The target is a thioredoxin family protein from Streptomyces.

Target sequence: MQFWAPWCGPCTRVTPIVEEVAAERAGVLDVVKINVDEEPGLADRHGVSSIPAFVVYADGAAVKAWTGAVPQPLLERNLGPFLR

Starting minibinder sequence: HYFDLTIRFDEKKDRYIIDVLVGGIDNVFFVKKKNLHLLESRLRKHLSRRVARRVLRAVRRVYGKKGIHRYRLPQ

Computed backbone of the complex, before any changes:
Amino acid sequence: MQFWAPWCGPCTRVTPIVEEVAAERAGVLDVVKINVDEEPGLADRHGVSSIPAFVVYADGAAVKAWTGAVPQPLLERNLGPFLR
Amino acid sequence: HYFDLTIRFDEKKDRYIIDVLVGGIDNVFFVKKKNLHLLESRLRKHLSRRVARRVLRAVRRVYGKKGIHRYRLPQ
């Protein structure tokens, strides 16, 4: 799950990187993007105060979360345990 | 040891958009003007005490001003 907005430059820059990583693991990682202006209730329930914000779900449970447009090596480290 | 800060006011949504780039990580905060009293706690969830304090001081300085305000501040 990725929280974003159109006015968030870092969000739009990180999106293709996240999608590329997900595509390399098709069938393992699905990316759901949540626009915080279109879904403010969902953002509030997740306590989202900065974007981009990321939550990894496995079997319906949140197993990892981070915020910010991080460099690709750190993004891959955050995702890596859940891609295998 | 510097970080980059951009502050602007979104008049349509009556909120501040605060872009903080520190340590290679870019976080964009958003807070309605009426909720500025919550900003410190929101910054501290993601930023060091020193960086959060500098961001908060800058937001207070530009309160009520229009336009985009850019800073390069020491950590």

Every structure and every effect on binding described here is a computed prediction rather than a measurement.

## Variant 1

Does p.Asp26Gly + p.His46Glu in the binder leave predicted binding unchanged? No, predicted binding goes up, and this variant replaces the starting design as the running best.

On the binder's third strand, Gly26 gives up the aspartate's contact with target Pro10 but keeps the backbone hydrogen bond to target Ala69, which needs no side chain. On the first helix, Glu46 still hydrogen-bonds to target Thr67 but no longer to target Ser49, and binder Asn27 loses its bond to target Ser50. These losses do not explain the gain, and neither mutation can be credited alone.

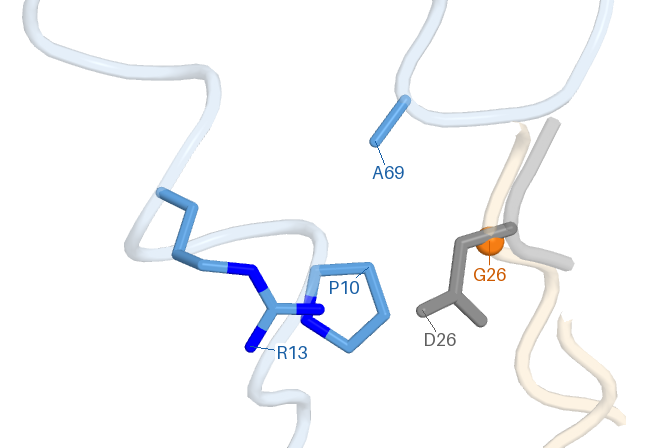
Binder p.Asp26Gly, with the old side chain in gray, the new residue in orange and target Pro10, Arg13 and Ala69 in blue. Only one of the repeated predictions is pictured each time, with dashes for its possible hydrogen bonds; a bond that most other predictions lack is treated as absent in the text.

## Variant 2

Would you expect p.Arg15Glu + p.Val28Ala to destabilise the complex? Yes, it is predicted to be far less stable than with the running best.

Arg15, on the binder's second strand, lies against target Trp7 and forms a salt bridge with target Asp37. Glutamate does neither, and its negative charge may repel that aspartate. On the third strand, Ala28 still touches target Cys8 but loses valine's contacts with target Trp7 and Pro10. Binder Lys13 takes over the salt bridge without rescuing the design.

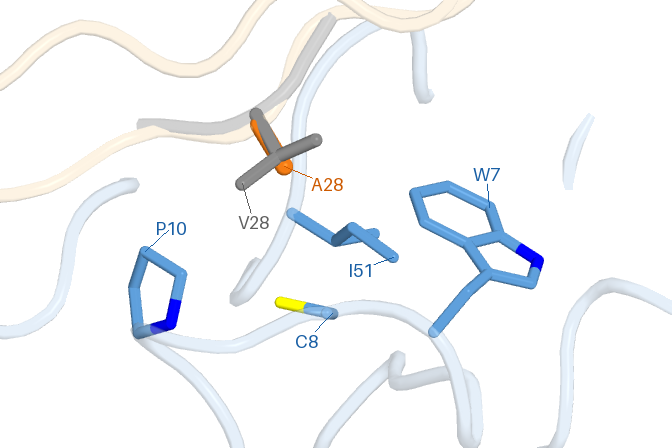
Binder p.Val28Ala beside target Trp7, Cys8, Pro10 and Ile51.

## Variant 3

In your opinion, does p.Arg8Phe + p.Phe29Lys push modelled affinity up or down? Down, and by a large margin.

In the running best, first-strand Arg8 only grazes target Trp7, while third-strand Phe29 rests against target Ser50. The variant cannot be placed reliably on the target, so there are no new contacts to interpret. Replacing an interface ring with a charged chain is a plausible cause, though either mutation could be responsible.

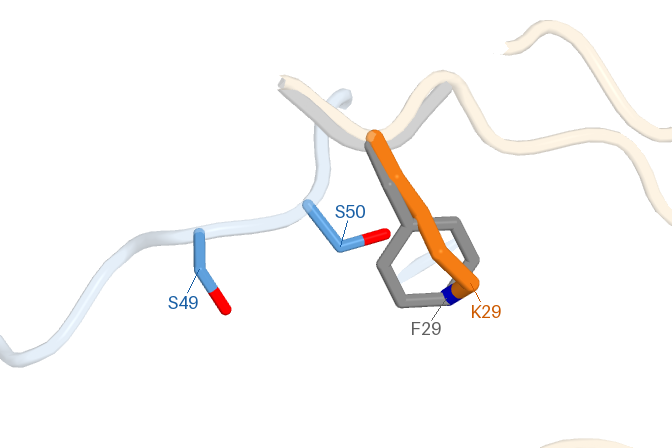
Binder p.Phe29Lys with target Ser49 and Ser50.

## Variant 4

Can you predict which way p.Gly26Val + p.Val28Gly shifts affinity? Downward; computed affinity drops sharply.

Binder Gly28 retains the backbone hydrogen bond to target Ile51 but has no side chain to fit against target Trp7, Cys8 and Pro10. Binder Val26 reaches that proline, and binder Arg8 bonds to the tryptophan's backbone. Apparently, a valine further along the strand cannot stand in for the one removed.

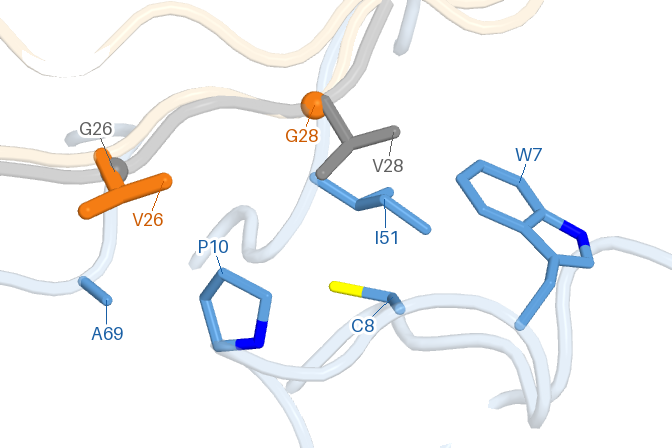
Binder p.Gly26Val + p.Val28Gly with target Trp7, Cys8, Pro10, Ile51 and Ala69.

## Variant 5

Does p.Asn27Asp + p.Val28Ser make the modelled association less stable? Yes, it is predicted to be much less stable.

Binder Ser28 preserves the backbone bond but loses all of valine's packing, probably being too small and polar for this hydrophobic patch. Next door, Asp27 lacks the asparagine's hydrogen bond to target Thr67, and binder Ile25 loses touch with target Gly68 and Val70. Both mutations may contribute.

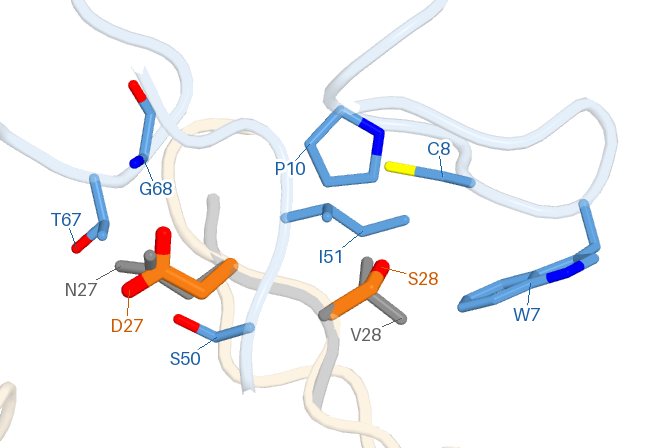
Binder p.Asn27Asp + p.Val28Ser with target Trp7, Cys8, Pro10, Thr67 and Gly68.

## Variant 6

Does p.Phe29Leu + p.Phe30Gln leave predicted binding unchanged? No, predicted binding goes down.

On the binder's third strand, Phe30 spreads across target Trp7, Val36, Ser49, Ser50 and Ile51, whereas glutamine reaches only the tryptophan. Binder Leu29 touches both serines, and binder Asn27 and Glu46 add hydrogen bonds to them. These additions seem unable to make up for losing a broad hydrophobic ring.

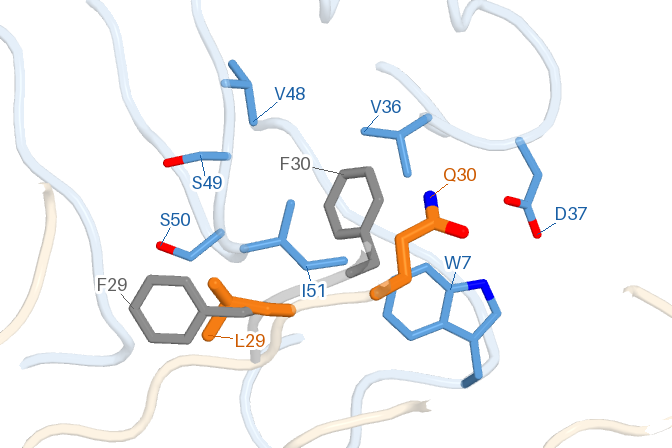
Binder p.Phe29Leu + p.Phe30Gln with target Trp7, Val36, Ser49, Ser50 and Ile51.

## Variant 7

Would you expect p.Val28Ala + p.Arg42Lys to destabilise the complex? Yes, a large loss of stability is predicted.

On the binder's first helix, Lys42 keeps arginine's positive charge and its contact with target Ser49. Binder Ala28, however, falls short of target Trp7, Cys8 and Pro10, while binder Asn27 shifts a hydrogen bond from target Gly68 to Ser50. The smaller side chain at position 28 is the likelier cause, as it echoes variants 2, 4 and 5.

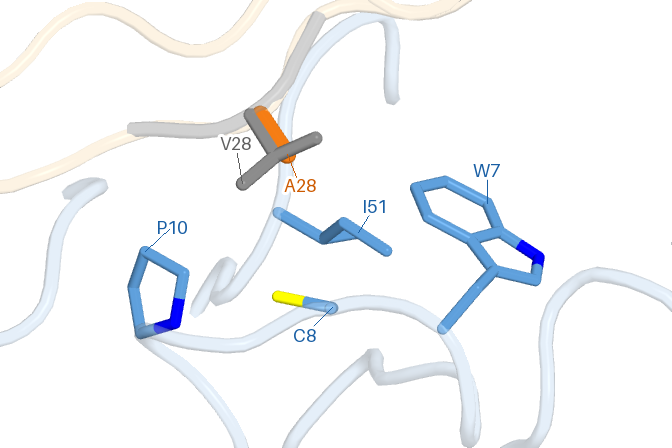
Binder p.Val28Ala with target Trp7, Cys8, Pro10 and Ile51.

## Variant 8

Do you think p.Arg15Asn + p.Ile25Val pushes computed affinity up or down? Down, so the running best stays.

Binder Val25, on the third strand, meets target Gly68 and Val70 just as isoleucine does. The short, neutral Asn15 loses arginine's hold on target Trp7 and Asp37, and binder Phe30 no longer meets target Val36. The contacts point to position 15, although they do not prove the valine harmless.

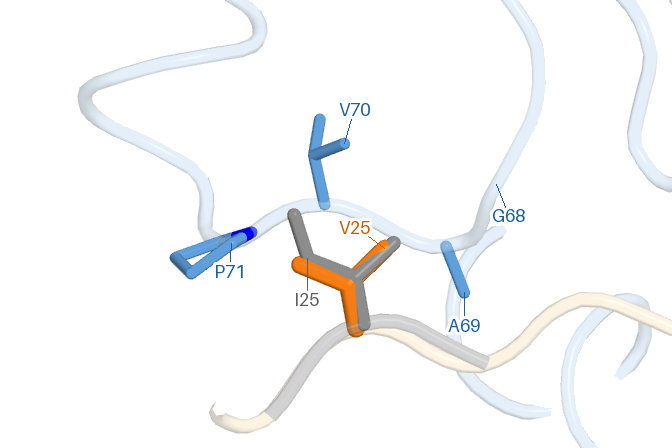
Binder p.Ile25Val beside target Gly68, Ala69, Val70 and Pro71.

## Variant 9

Does p.Ile25Met make the modelled association less stable? Yes, its predicted stability falls.

Methionine keeps the contact with target Val70 but trades target Gly68 for Pro71. Binder Asn27 also loses its hydrogen bond to that glycine's backbone. This single mutation suggests that being hydrophobic is not enough here: branched isoleucine may seat the strand against the target loop better than a long, flexible chain does.

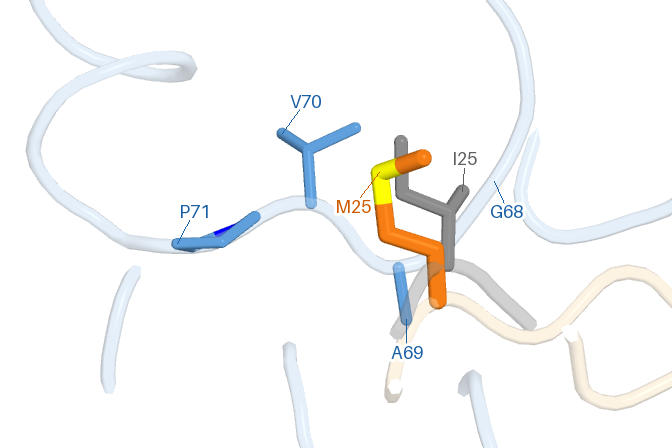
Binder p.Ile25Met beside target Gly68, Ala69, Val70 and Pro71.

## Variant 10

Does p.Arg15Ile leave computed binding unchanged? No, computed binding weakens.

Binder Ile15 still lies against target Trp7, but an uncharged side chain cannot form the salt bridge with target Asp37. With no second mutation and no other change in contacts, this is the clearest sign that arginine's charge matters beyond the packing its long stem provides.

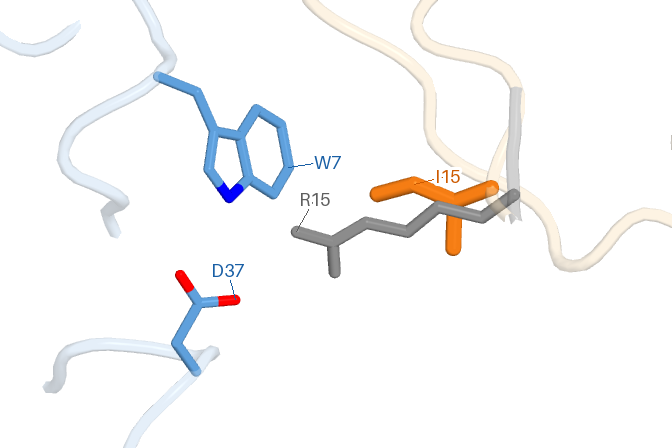
Binder p.Arg15Ile with target Trp7 and Asp37.

## Variant 11

Would you expect p.Arg15Met + p.Phe30Lys to destabilise the complex? Yes, the modelled complex is greatly destabilised.

Binder Met15 makes no lasting contact with the target. Binder Lys30 and Lys13 both pair with target Asp37 instead, but Lys30 retains only target Trp7 from the surface that phenylalanine covers. Salt bridges from other positions appear to be a poor exchange for the arginine and the aromatic ring together.

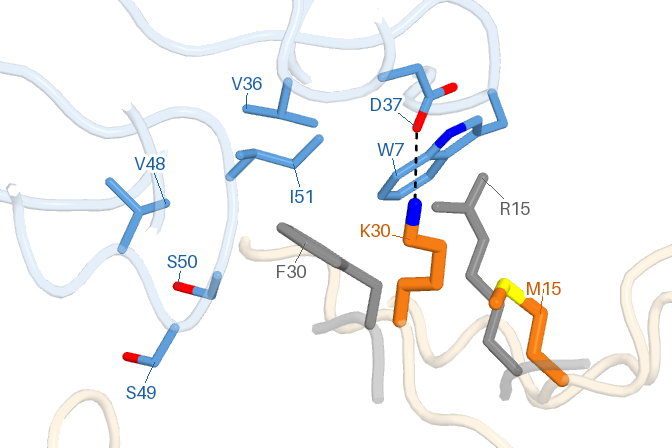
Binder p.Arg15Met + p.Phe30Lys with target Trp7, Val36, Asp37 and Ile51.

## Variant 12

In your view, does p.His1Gly + p.Arg42His push predicted affinity up or down? Up, and both mutations join the running best.

Binder position 1 sits in a loop and has no persistent target contact before or after. Binder His42 leans on target Ser49, as arginine does. Histidine is shorter and mostly neutral, which might suit this uncharged spot, but the contacts neither explain the gain nor reveal which mutation supplies it.

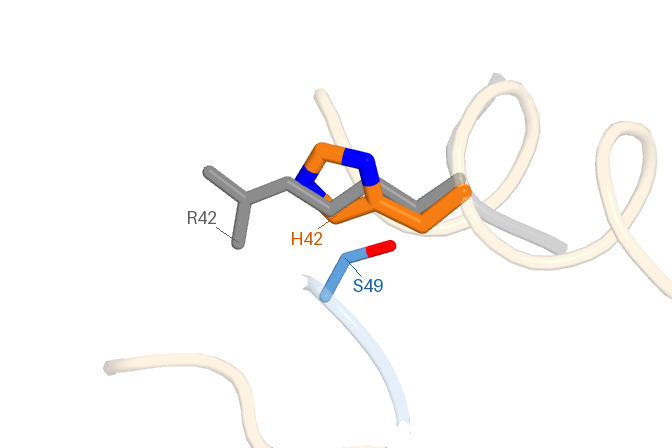
Binder p.Arg42His beside target Ser49.

## Variant 13

Which way do you predict p.Val28Gly + p.Phe30Met shifts affinity? Downward; modelled affinity falls far below that of the running best.

Binder Gly28 again leaves target Trp7, Cys8 and Pro10 without the valine. Binder Met30 touches only the tryptophan and loses phenylalanine's backbone hydrogen bond to target Ser49, from which binder His42 also withdraws. Methionine is hydrophobic, but in this pairing it does not reproduce the ring's broad fit.

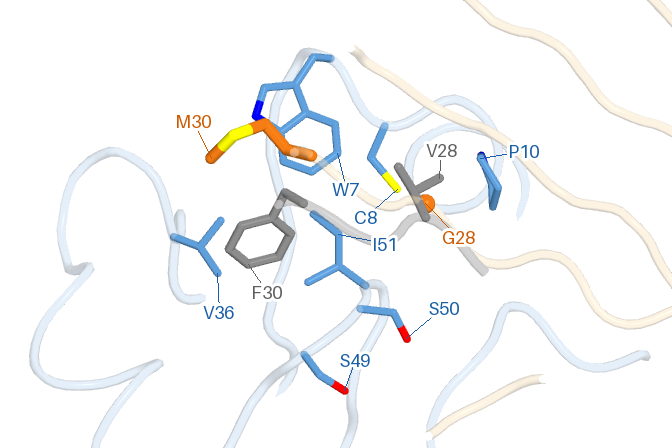
Binder p.Val28Gly + p.Phe30Met with target Trp7, Cys8, Pro10, Val36, Ser49 and Ile51.

## Variant 14

Does p.Asp19His + p.Asn27Gln make the modelled association less stable? No, predicted stability is about the same, and the running best is retained.

On the binder's second strand, His19 settles against target Pro10, which aspartate only brushes. Binder Gln27 exchanges hydrogen bonds to target Thr67 and Gly68 for a bond to target Ser50. Binder Glu46 also bonds to that serine, and binder Ile25 reaches target Pro71. Gains and losses may simply cancel.

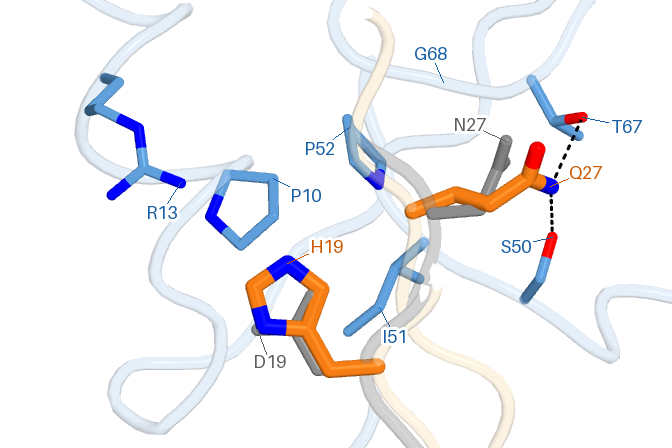
Binder p.Asp19His + p.Asn27Gln with target Pro10, Ser50, Thr67 and Gly68.

## Variant 15

Does p.Phe29Met + p.Glu46Gln leave predicted binding unchanged? No, it is predicted to decline.

Binder Met29 keeps the contact with target Ser50, although neighbouring Phe30 loses its own. Binder Gln46 leaves target Thr67 and hydrogen-bonds to the serine, as does binder Asn27. Glutamate may be the better acceptor for the threonine's hydroxyl, or the rigid ring may steady the strand; this pair cannot separate the two ideas.

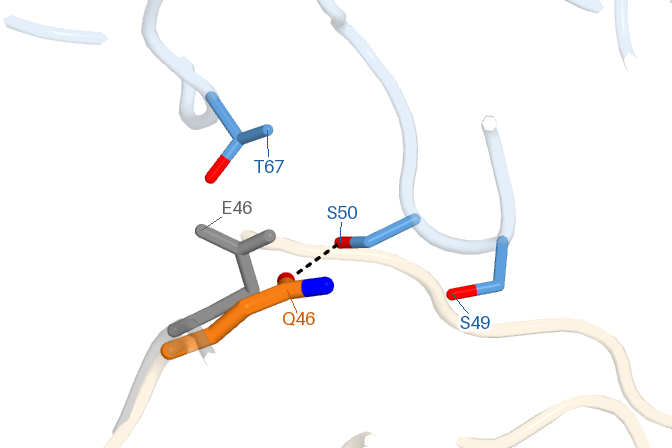
Binder p.Glu46Gln with target Ser49, Ser50 and Thr67.

## Variant 16

Would you expect p.Asn27Arg to destabilise the complex? No, the complex is predicted to be more stable, and the mutation enters the running best.

Binder Asn27 hydrogen-bonds to target Thr67 and the backbone of target Gly68. Arginine instead bonds to both the side chain and the backbone of the threonine, and lies along both residues. Binder Glu46 also gains a bond to target Ser50. The improvement belongs to this mutation alone, probably because arginine combines a hydrogen-bonding tip with a stem long enough to pack.

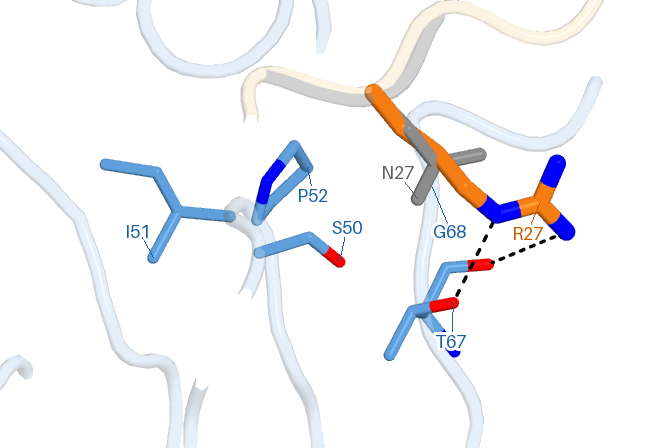
Binder p.Asn27Arg with target Ser50, Thr67 and Gly68.

## Variant 17

Would you say p.Phe30Leu + p.His42Met pushes computed affinity up or down? Down, so neither mutation is kept.

Binder Met42 maintains the contact with target Ser49. Binder Leu30 keeps its backbone bond to that serine and still meets target Trp7 and Ile51, but no longer covers target Val36, Ser49 or Ser50. Binder Arg15 also parts from the tryptophan. Leucine seems to offer suitable chemistry over too small an area.

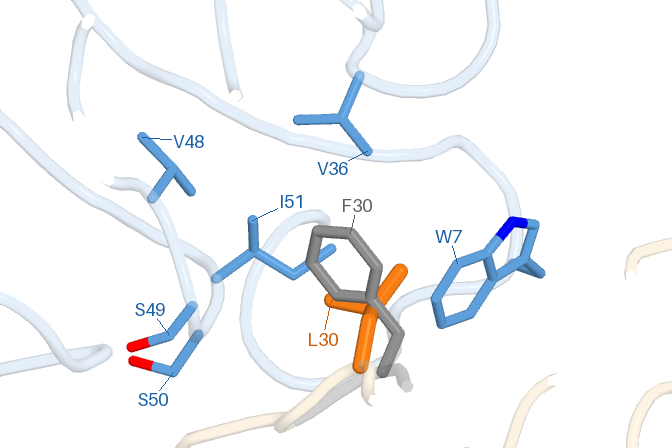
Binder p.Phe30Leu with target Trp7, Val36, Ser49, Ser50 and Ile51.

## What this target wants

The best design overall is variant 16, which carries p.His1Gly + p.Asp26Gly + p.Asn27Arg + p.Arg42His + p.His46Glu and is predicted to bind far better than the start.

Final sequence: GYFDLTIRFDEKKDRYIIDVLVGGIGRVFFVKKKNLHLLESHLRKELSRRVARRVLRAVRRVYGKKGIHRYRLPQ

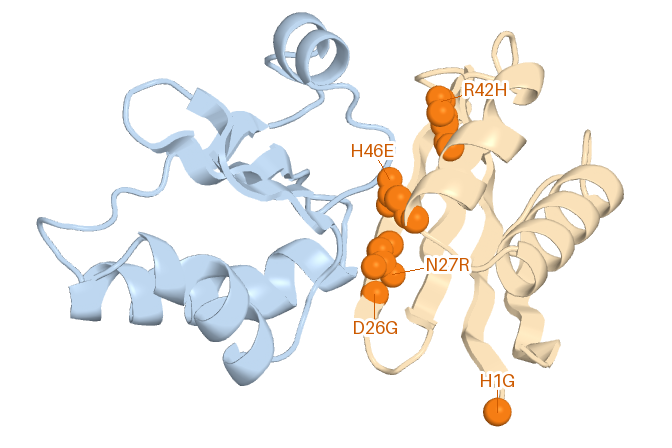
The whole final complex, with the target in pale blue, the binder in pale orange and the side chains that differ from the start as orange spheres.

The predictions favor a binder strand whose backbone, at positions 26, 28 and 30, hydrogen-bonds to target Ala69, Ile51 and Ser49. Along it they favor branched, hydrophobic Val28 against target Trp7, Cys8 and Pro10, and aromatic Phe30 across target Trp7, Val36 and Ile51. Every variant replacing either fares worse, though always with a second mutation present. The same holds for binder Phe29, beside target Ser50.

Single mutations support three further binder choices: positively charged Arg15 for target Asp37, branched Ile25 for target Gly68 and Val70, and long, hydrogen-bonding Arg27 for target Thr67. Binder Gly26, His42 and Glu46 belong to the favored design too, but each arrives in a pair, so its own value is uncertain.

The predictions argue against shrinking binder position 28, removing the rings at 29 and 30, or giving up the positive charge at 15. New polar contacts elsewhere repeatedly fail to compensate when the packing around target Trp7 is lost.